# Fitting a nanobody to UPF0235 protein DRI61_01415

How do you grip a surface with so little to hold? This site on DRI61_01415, a UPF0235 protein from Chloroflexota, is built from strands and loops rich in small residues, with scattered rings and charges. A binder must cover nonpolar patches without stranding polar groups that would otherwise bond to water.

Target sequence: MKKIKFHITKAERGAAFTVVVIPRAKRNEIVGRYGDAIKVKIAAPPEKGKANKELISFLSEKLGVEKSRLEIVAGATSRSKVVSVIGMSPQEVEERLLS

Starting nanobody: QVQLVESGGGLVQAGGSLRLSCAASGFTIERGVFYWYRQAPGKEREWVAAIIVRFNLTEYADSVKGRFTISRDNAKNTVYLQMNSLKPEDTAVYYCYVIYDDEYWGQGTQVTVSA

Here is the predicted structure of the unmutated complex.
Amino acid sequence: MKKIKFHITKAERGAAFTVVVIPRAKRNEIVGRYGDAIKVKIAAPPEKGKANKELISFLSEKLGVEKSRLEIVAGATSRSKVVSVIGMSPQEVEERLLS
Amino acid sequence: QVQLVESGGGLVQAGGSLRLSCAASGFTIERGVFYWYRQAPGKEREWVAAIIVRFNLTEYADSVKGRFTISRDNAKNTVYLQMNSLKPEDTAVYYCYVIYDDEYWGQGTQVTVSA
Repeated sequence: MKKIKFHITKAERGAAFTVVVIPRAKRNEIVGRYGDAIKVKIAAPPEKGKANKELISFLSEKLGVEKSRLEIVAGATSRSKVVSVIGMSPQEVEERLLS
Repeated sequence: QVQLVESGGGLVQAGGSLRLSCAASGFTIERGVFYWYRQAPGKEREWVAAIIVRFNLTEYADSVKGRFTISRDNAKNTVYLQMNSLKPEDTAVYYCYVIYDDEYWGQGTQVTVSA
């Protein structure tokens, strides 16, 4: 199955974007663009929501926003996840994660 | 168990309209991000439209902007693709796809647009 992902797009008061998560990595890392998604390595196992928590922490740091501004809106148990951020434009997200 | 069932495909003349339906079961669509994809013979599957159902937030491929509208009806647990001003190049199998807890695909429905 081909990865088919949502572009970084305007969401309610912010942006939404798709990440493809590689768990159990040695360090947190933005790998880069992967189709219409952003590939991210996360230094946590996927079990019991650990990778999801680490992903949110990592994105909070990279985007410079509080964790409460971030949400995994879909894909909680999938490698493909849709993340929303409040108070940041799609352009800002792209600049912070992909440049 | 999560299922997506597409319907509404068929044969239509250029300039015509069709509405595709993606009926979901096993979850409430409000928590999903739905996509329509299409695949023409000999071509790679391509993204057409998406909706974050909870936000009613939509996005479209450039090739369909202004002609296609993705929408939802939470009461019927169904996502739609309204396709207007159809062109022969819109001929493809159309697939419903959702990211909910995991990702899921429908079986596809054929759309054929004759000149």

Every structure and binding change here is computed, not measured. Numbering runs sequentially along each chain rather than following an antibody scheme. Each candidate is built from the best design so far, the incumbent, and compared with it. Mutations are always in the nanobody, and target residues are marked as such.

## L57H/I99M/Y100N

Would L57H/I99M/Y100N tighten or loosen the grip on the target?

Prediction: Loosen it greatly. In CDR2, H57 trades target A11 for F6 and H7, hydrogen-bonding to the latter's backbone. In CDR3, M99 reaches beyond target A74 to S80, K81 and V82, while N100 keeps the backbone bond to target G75. The binder also shifts, so the added contacts may reflect a poorer overall fit.

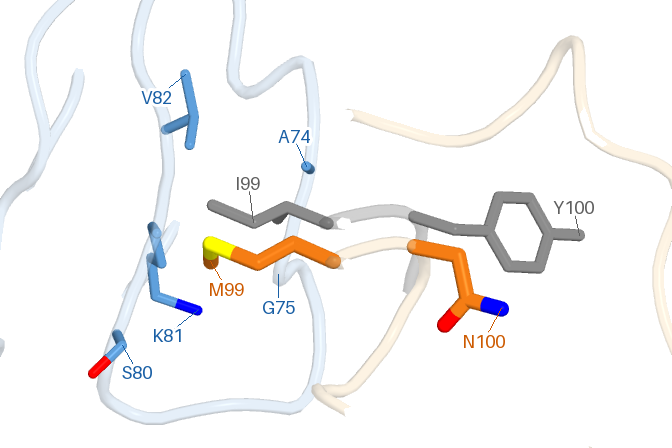
I99M/Y100N near target A74, G75 and V82, with old side chains gray, new ones orange and target residues blue. Each close-up shows one of several predicted models, with close polar atoms joined by dashes; the text counts only contacts that most of the models share.

## Y35M/Y100M/D101S

Would you expect Y35M/Y100M/D101S to loosen the binder's hold?

Prediction: Yes, severely. The incumbent rests Y35 of CDR1 against target F6, while Y100 and D101 bond to the backbone of target loop G75–S78. The candidate cannot be placed reliably, so its contacts are unknown.

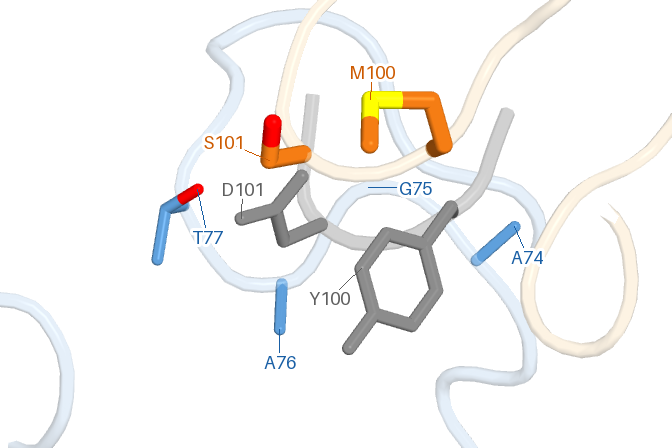
D101S/Y100M beside target G75, A76 and T77.

## A50S/D101Y

What does A50S/D101Y do to the strength of the complex?

Prediction: Weakens it. Y101 keeps the loop bonds, but CDR2's S50 and I52 both lose target F6. Replacing a methyl with a polar group beside that ring may cost something, though D101Y could contribute too.

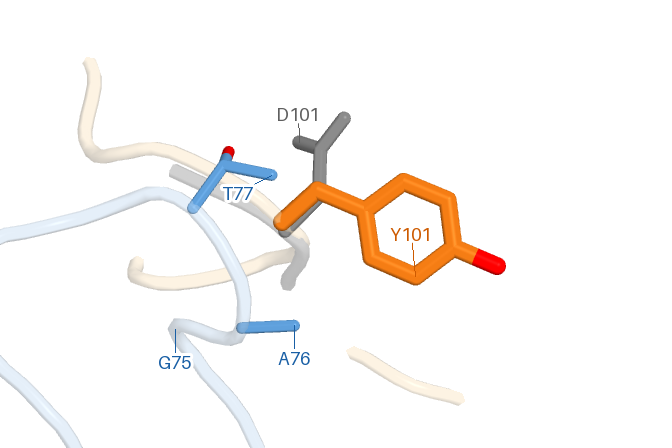
D101Y beside target G75, A76 and T77.

## R54L/I99L/E103D

Is binding better after R54L/I99L/E103D, or not?

Prediction: No, it's worse. Leucine cannot maintain the salt bridge from CDR2's R54 to target E71, although binder R31 takes up that partner. L99 spreads from target A74 to G75, S80 and K81, and D103 remains peripheral. The replacement bridge may be a poor substitute.

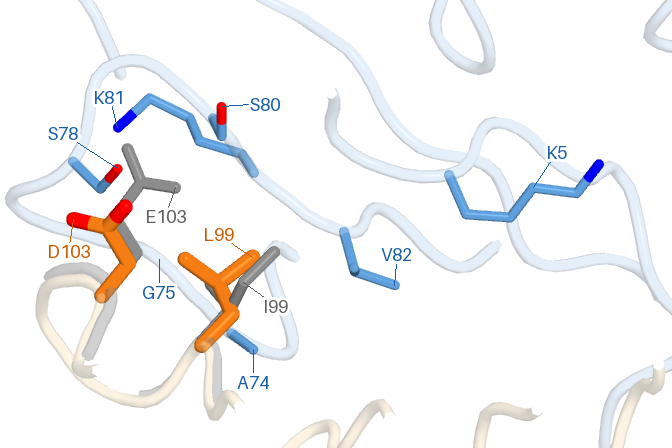
I99L/E103D near target A74, S78 and S80.

## R31Y/D101H

Would R31Y/D101H tighten or loosen the grip?

Prediction: Loosen it. In CDR1, Y31 only grazes target V73 and A74, as arginine does. H101 drops the backbone bond to target A76 but leans against T77. These small changes offer no clear explanation.

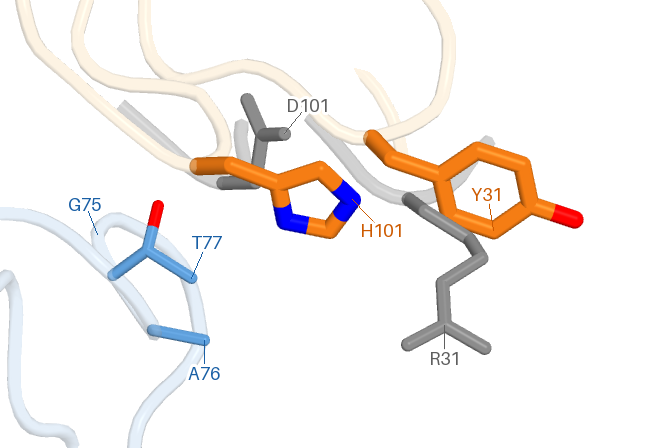
D101H/R31Y, with target G75, A76 and T77.

## Y35N/I99Q/Y100R

Would you expect Y35N/I99Q/Y100R to loosen the hold?

Prediction: Yes, greatly. No dependable arrangement emerges. Polar amides replace the side chains covering target F6 and A74, which plausibly suits those nonpolar surfaces badly, and R100 adds a charge by the target loop.

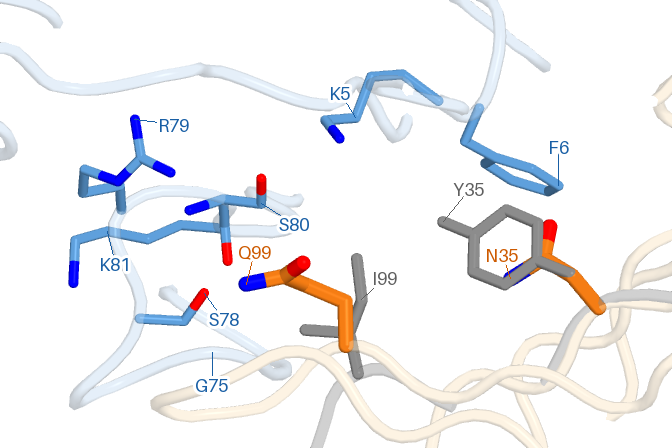
I99Q/Y35N overlaid on the incumbent's pose, near target F6, G75 and S80.

## Y35W/A50W/L57M

What does Y35W/A50W/L57M do to the complex?

Prediction: Strengthens it, and this candidate becomes the incumbent. Binder positions 35, 50 and 52 all leave target F6. W35 now skims target T18 and V82, W50 lies against target H7 and T9, and M57 retains target A11. Framework Y37 gains a hydrogen bond to target D36, and I99 reaches target S80. Larger rings may fill the interface better, but no single mutation can take the credit.

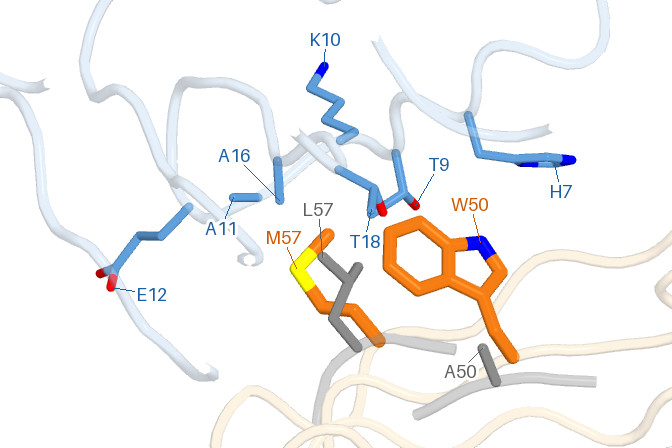
A50W/L57M near target H7, T9 and A11.

## R54I/D101Y

Is binding better after R54I/D101Y?

Prediction: No, far worse. The complex cannot be modelled with confidence. Isoleucine has no charge to offer target E71, a likely cost, while Y101 changes the residue bonded to target T77 and S78.

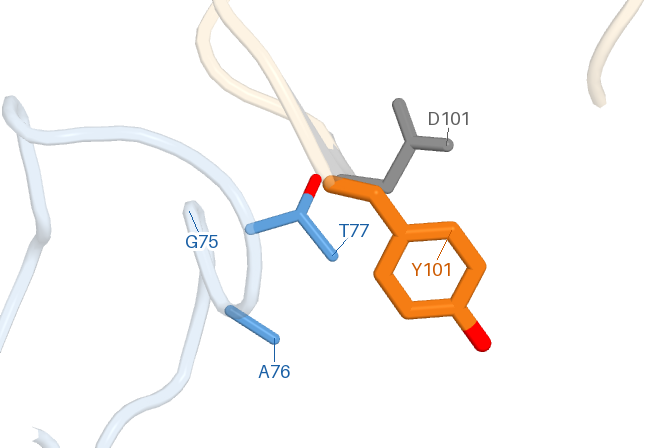
D101Y next to target G75, A76 and T77.

## R31H/I52E/F55E

Would R31H/I52E/F55E tighten or loosen the grip?

Prediction: Loosen it sharply, leaving the placement uncertain. The incumbent's R31 and I52 make only glancing contact, but CDR2's F55 covers target V73. Glutamates here may be costly to strip of water, and could repel target E71.

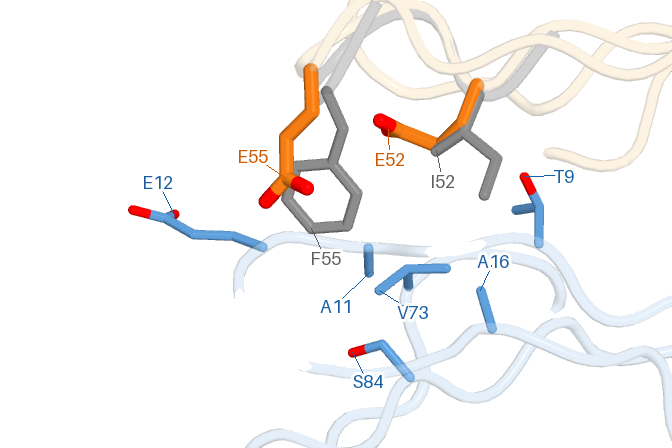
I52E/F55E overlaid on the incumbent's pose, near target A16, V73 and S84.

## R54V/E103S

Would you expect R54V/E103S to loosen the hold?

Prediction: Yes, greatly, with no reliable pose. E103 merely brushes target S78 and S80, so suspicion falls on the lost bridge to target E71. Leucine, isoleucine and valine at 54 all accompany predicted losses, though never alone.

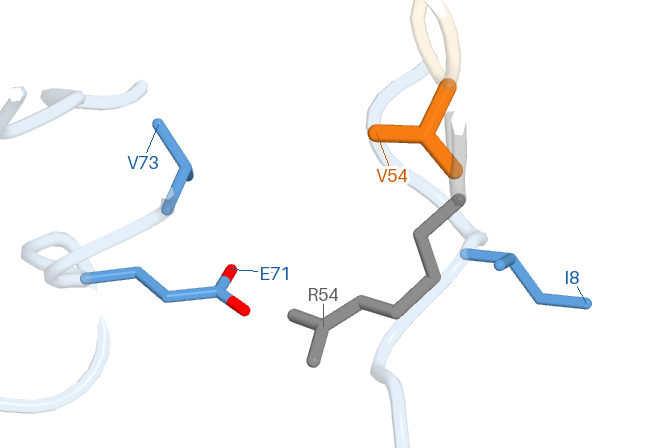
R54V near target I8, E71 and V73.

## T58Y/E59W

What does T58Y/E59W do to the complex?

Prediction: Strengthens it, and both mutations join the incumbent. In CDR2, E59 only skirts target H7 and T9, whereas W59 nestles against target F6 and H7 and hydrogen-bonds to the F6 backbone. W50 gives up target H7, and Y58 makes no lasting contact. Tryptophan's broad face and hydrogen-bond donor seem suited to this spot, but Y58 could help indirectly.

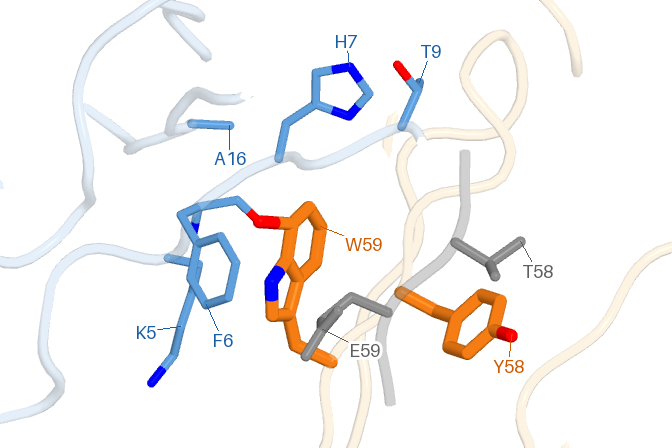
E59W/T58Y near target K5, F6 and H7.

## R31Q/I52T

Is binding better after R31Q/I52T?

Prediction: No, much worse, and the pose is unresolved. Both original residues only graze target V73, with I52 also near target A16. Such light contacts do not explain the loss; these residues may support the binder's own loops.

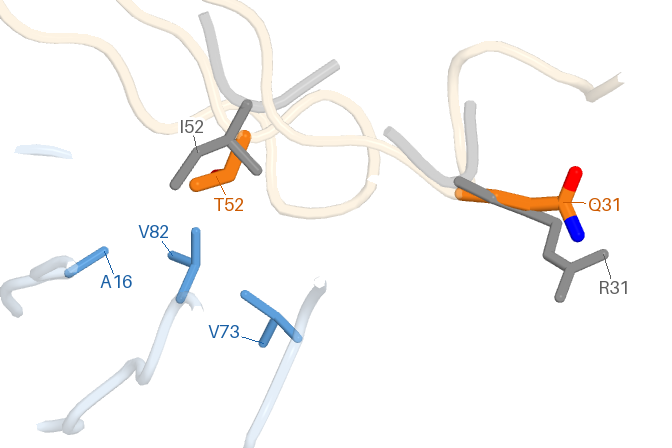
I52T/R31Q near target A16, V73 and V82.

## I99F/D101Y/E103I

Would I99F/D101Y/E103I tighten or loosen the grip?

Prediction: Loosen it greatly. No trustworthy pose is found. A rigid ring may not fit where I99 meets target A74 and S80, and CDR3 also loses two negative charges.

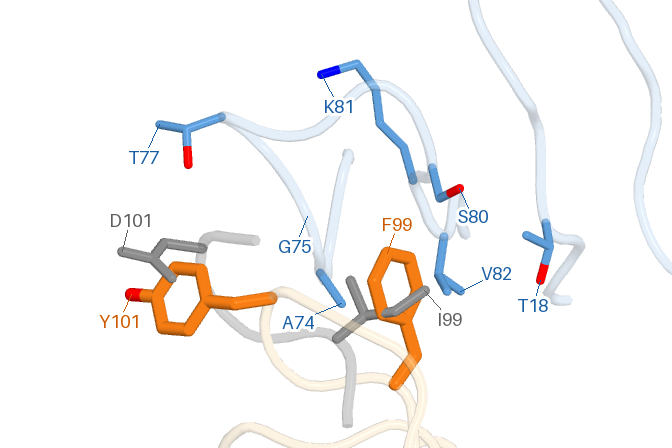
I99F/D101Y near target A74, T77 and S80.

## I99L/D102S

Would you expect I99L/D102S to loosen the hold?

Prediction: Yes, it loosens. L99 adds target G75 and K81, but S102 loses aspartate's hydrogen bond and close fit to target S78. Y37 also lets go of target D36, and W50 of target A16, where it now rests in the incumbent. Serine may be too short to stand in for aspartate.

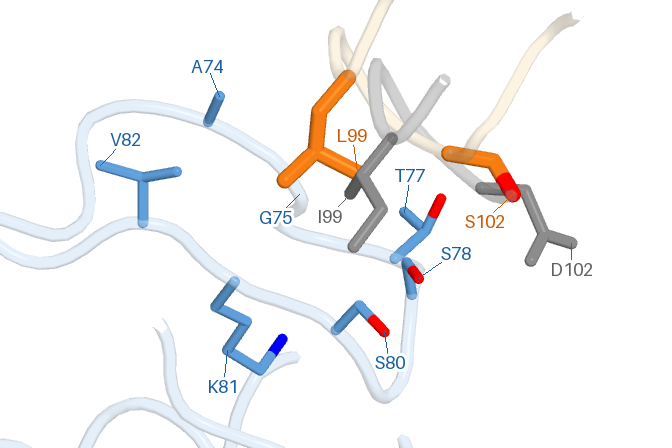
I99L/D102S near target A74, S78 and S80.

## I99L/D101E

What does I99L/D101E do to the complex?

Prediction: Weakens it. L99 spreads as before, and E101 adds a backbone bond to target A76. Yet D102 loses its hydrogen bond to target S78, and W50 again leaves target A16. That repetition hints that leucine's different branching alters how the binder sits.

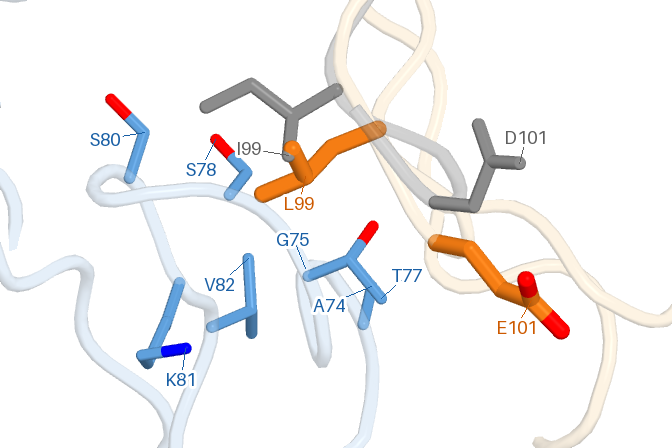
I99L/D101E near target A74, T77 and S78.

## W50A/W59E

Is binding better after W50A/W59E?

Prediction: Not better; about the same, so the incumbent stays. W50's contacts with target K5 and A16 go, as do W59's with target H7 and the F6 backbone. Instead, A50, E59 and I52 all meet target F6. This patch apparently accepts either arrangement, so these tryptophans look dispensable as a pair.

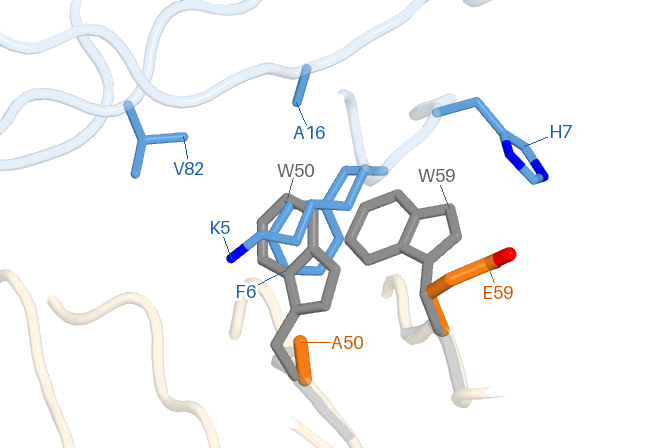
W59E/W50A near target K5, F6, H7 and A16.

## I99F/D102T

Would I99F/D102T tighten or loosen the grip?

Prediction: Loosen it drastically. Again a candidate carrying F99 cannot be placed convincingly. Crowding at target A74 is plausible, as is disruption of D102's bond to target S78.

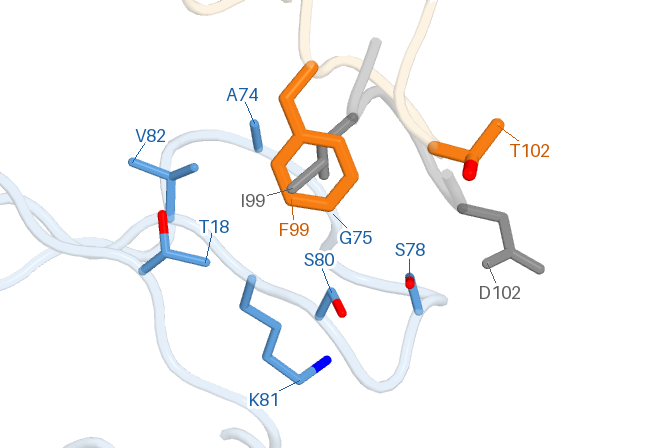
I99F/D102T near target A74, S78 and S80.

## Y100F/D101I

Would you expect Y100F/D101I to loosen the hold?

Prediction: Yes, it loosens. F100 keeps the backbone bond to target G75, while I101 keeps those to target T77 and S78, adds one to A76 and presses against T77. The contacts leave the loss unexplained; the missing hydroxyl or charge may matter to CDR3's shape.

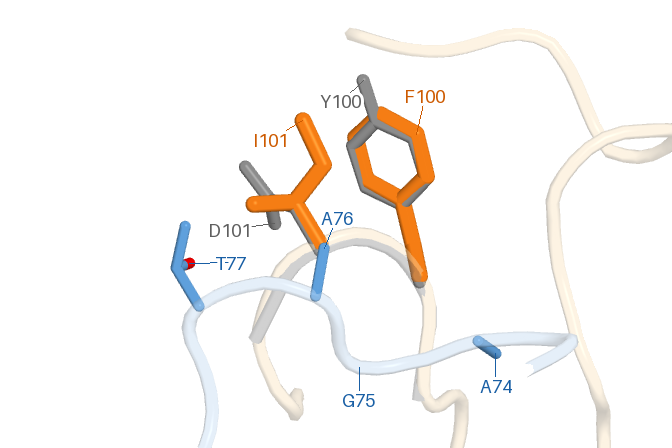
D101I/Y100F beside target G75, A76 and T77.

## V33Y/M57V

What does V33Y/M57V do to the complex?

Prediction: Weakens it greatly, with no credible placement. CDR1's V33 fits against target A74 and V82, where tyrosine may be too bulky. M57 by now only brushes target H7 and I8, though its replacement cannot be cleared.

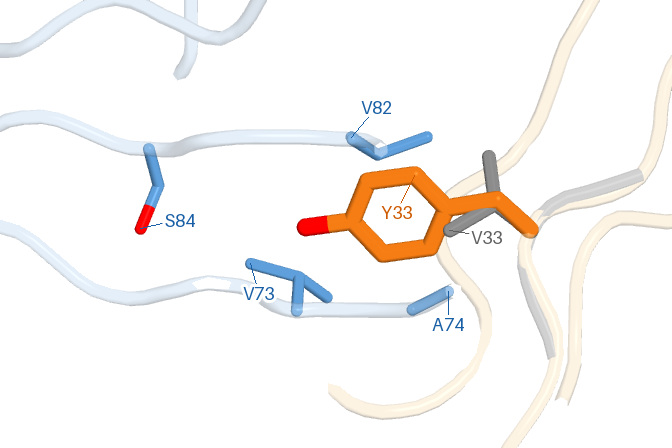
V33Y overlaid on the incumbent's pose, near target V73, A74 and V82.

## Y35W/A50W/L57M/T58Y/E59W

The best design overall carries these five mutations. It is predicted to bind better than the start, and its interface is modelled with confidence.

Final nanobody: QVQLVESGGGLVQAGGSLRLSCAASGFTIERGVFWWYRQAPGKEREWVAWIIVRFNMYWYADSVKGRFTISRDNAKNTVYLQMNSLKPEDTAVYYCYVIYDDEYWGQGTQVTVSA

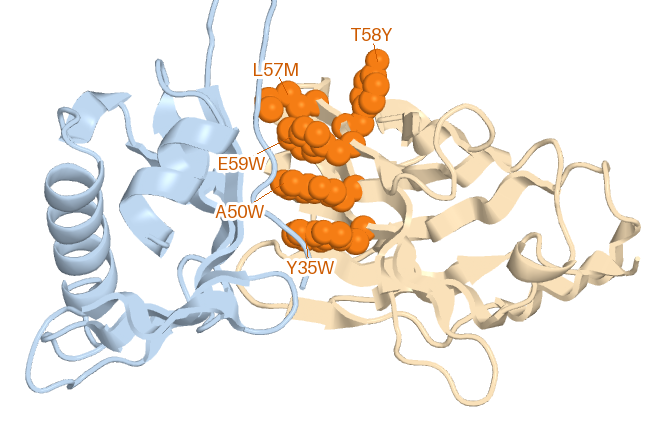
The whole final complex, with the target pale blue, the binder pale orange and side chains that differ from the start as orange spheres.

## What does this target want?

Since mutations always come in groups, preferences at single positions remain inferences. On the target's strands, the predictions favor nonpolar cover of the right size: V33 and W35 at target V82, V33 and I99 at target A74, and F55 at target V73. They also favor a positive partner for target E71, supplied by R54.

Along target G75–S78, they favor backbone pairing through Y100 and D101, with D102 bonding to S78. Those backbone bonds can survive substitution, yet every candidate that changes these residues fares worse.

There is more freedom around target K5, F6 and H7. The best design uses W50 and W59 there, with framework W47 and Y37 engaging target D36, but alanine and glutamate at 50 and 59 together do about as well.

The predictions argue against removing the charge at 54, enlarging V33, replacing I99 even with leucine, or putting polar groups at 52 and 55. They also warn against assuming that a lightly contacting residue is expendable, or that more contacts mean a tighter complex.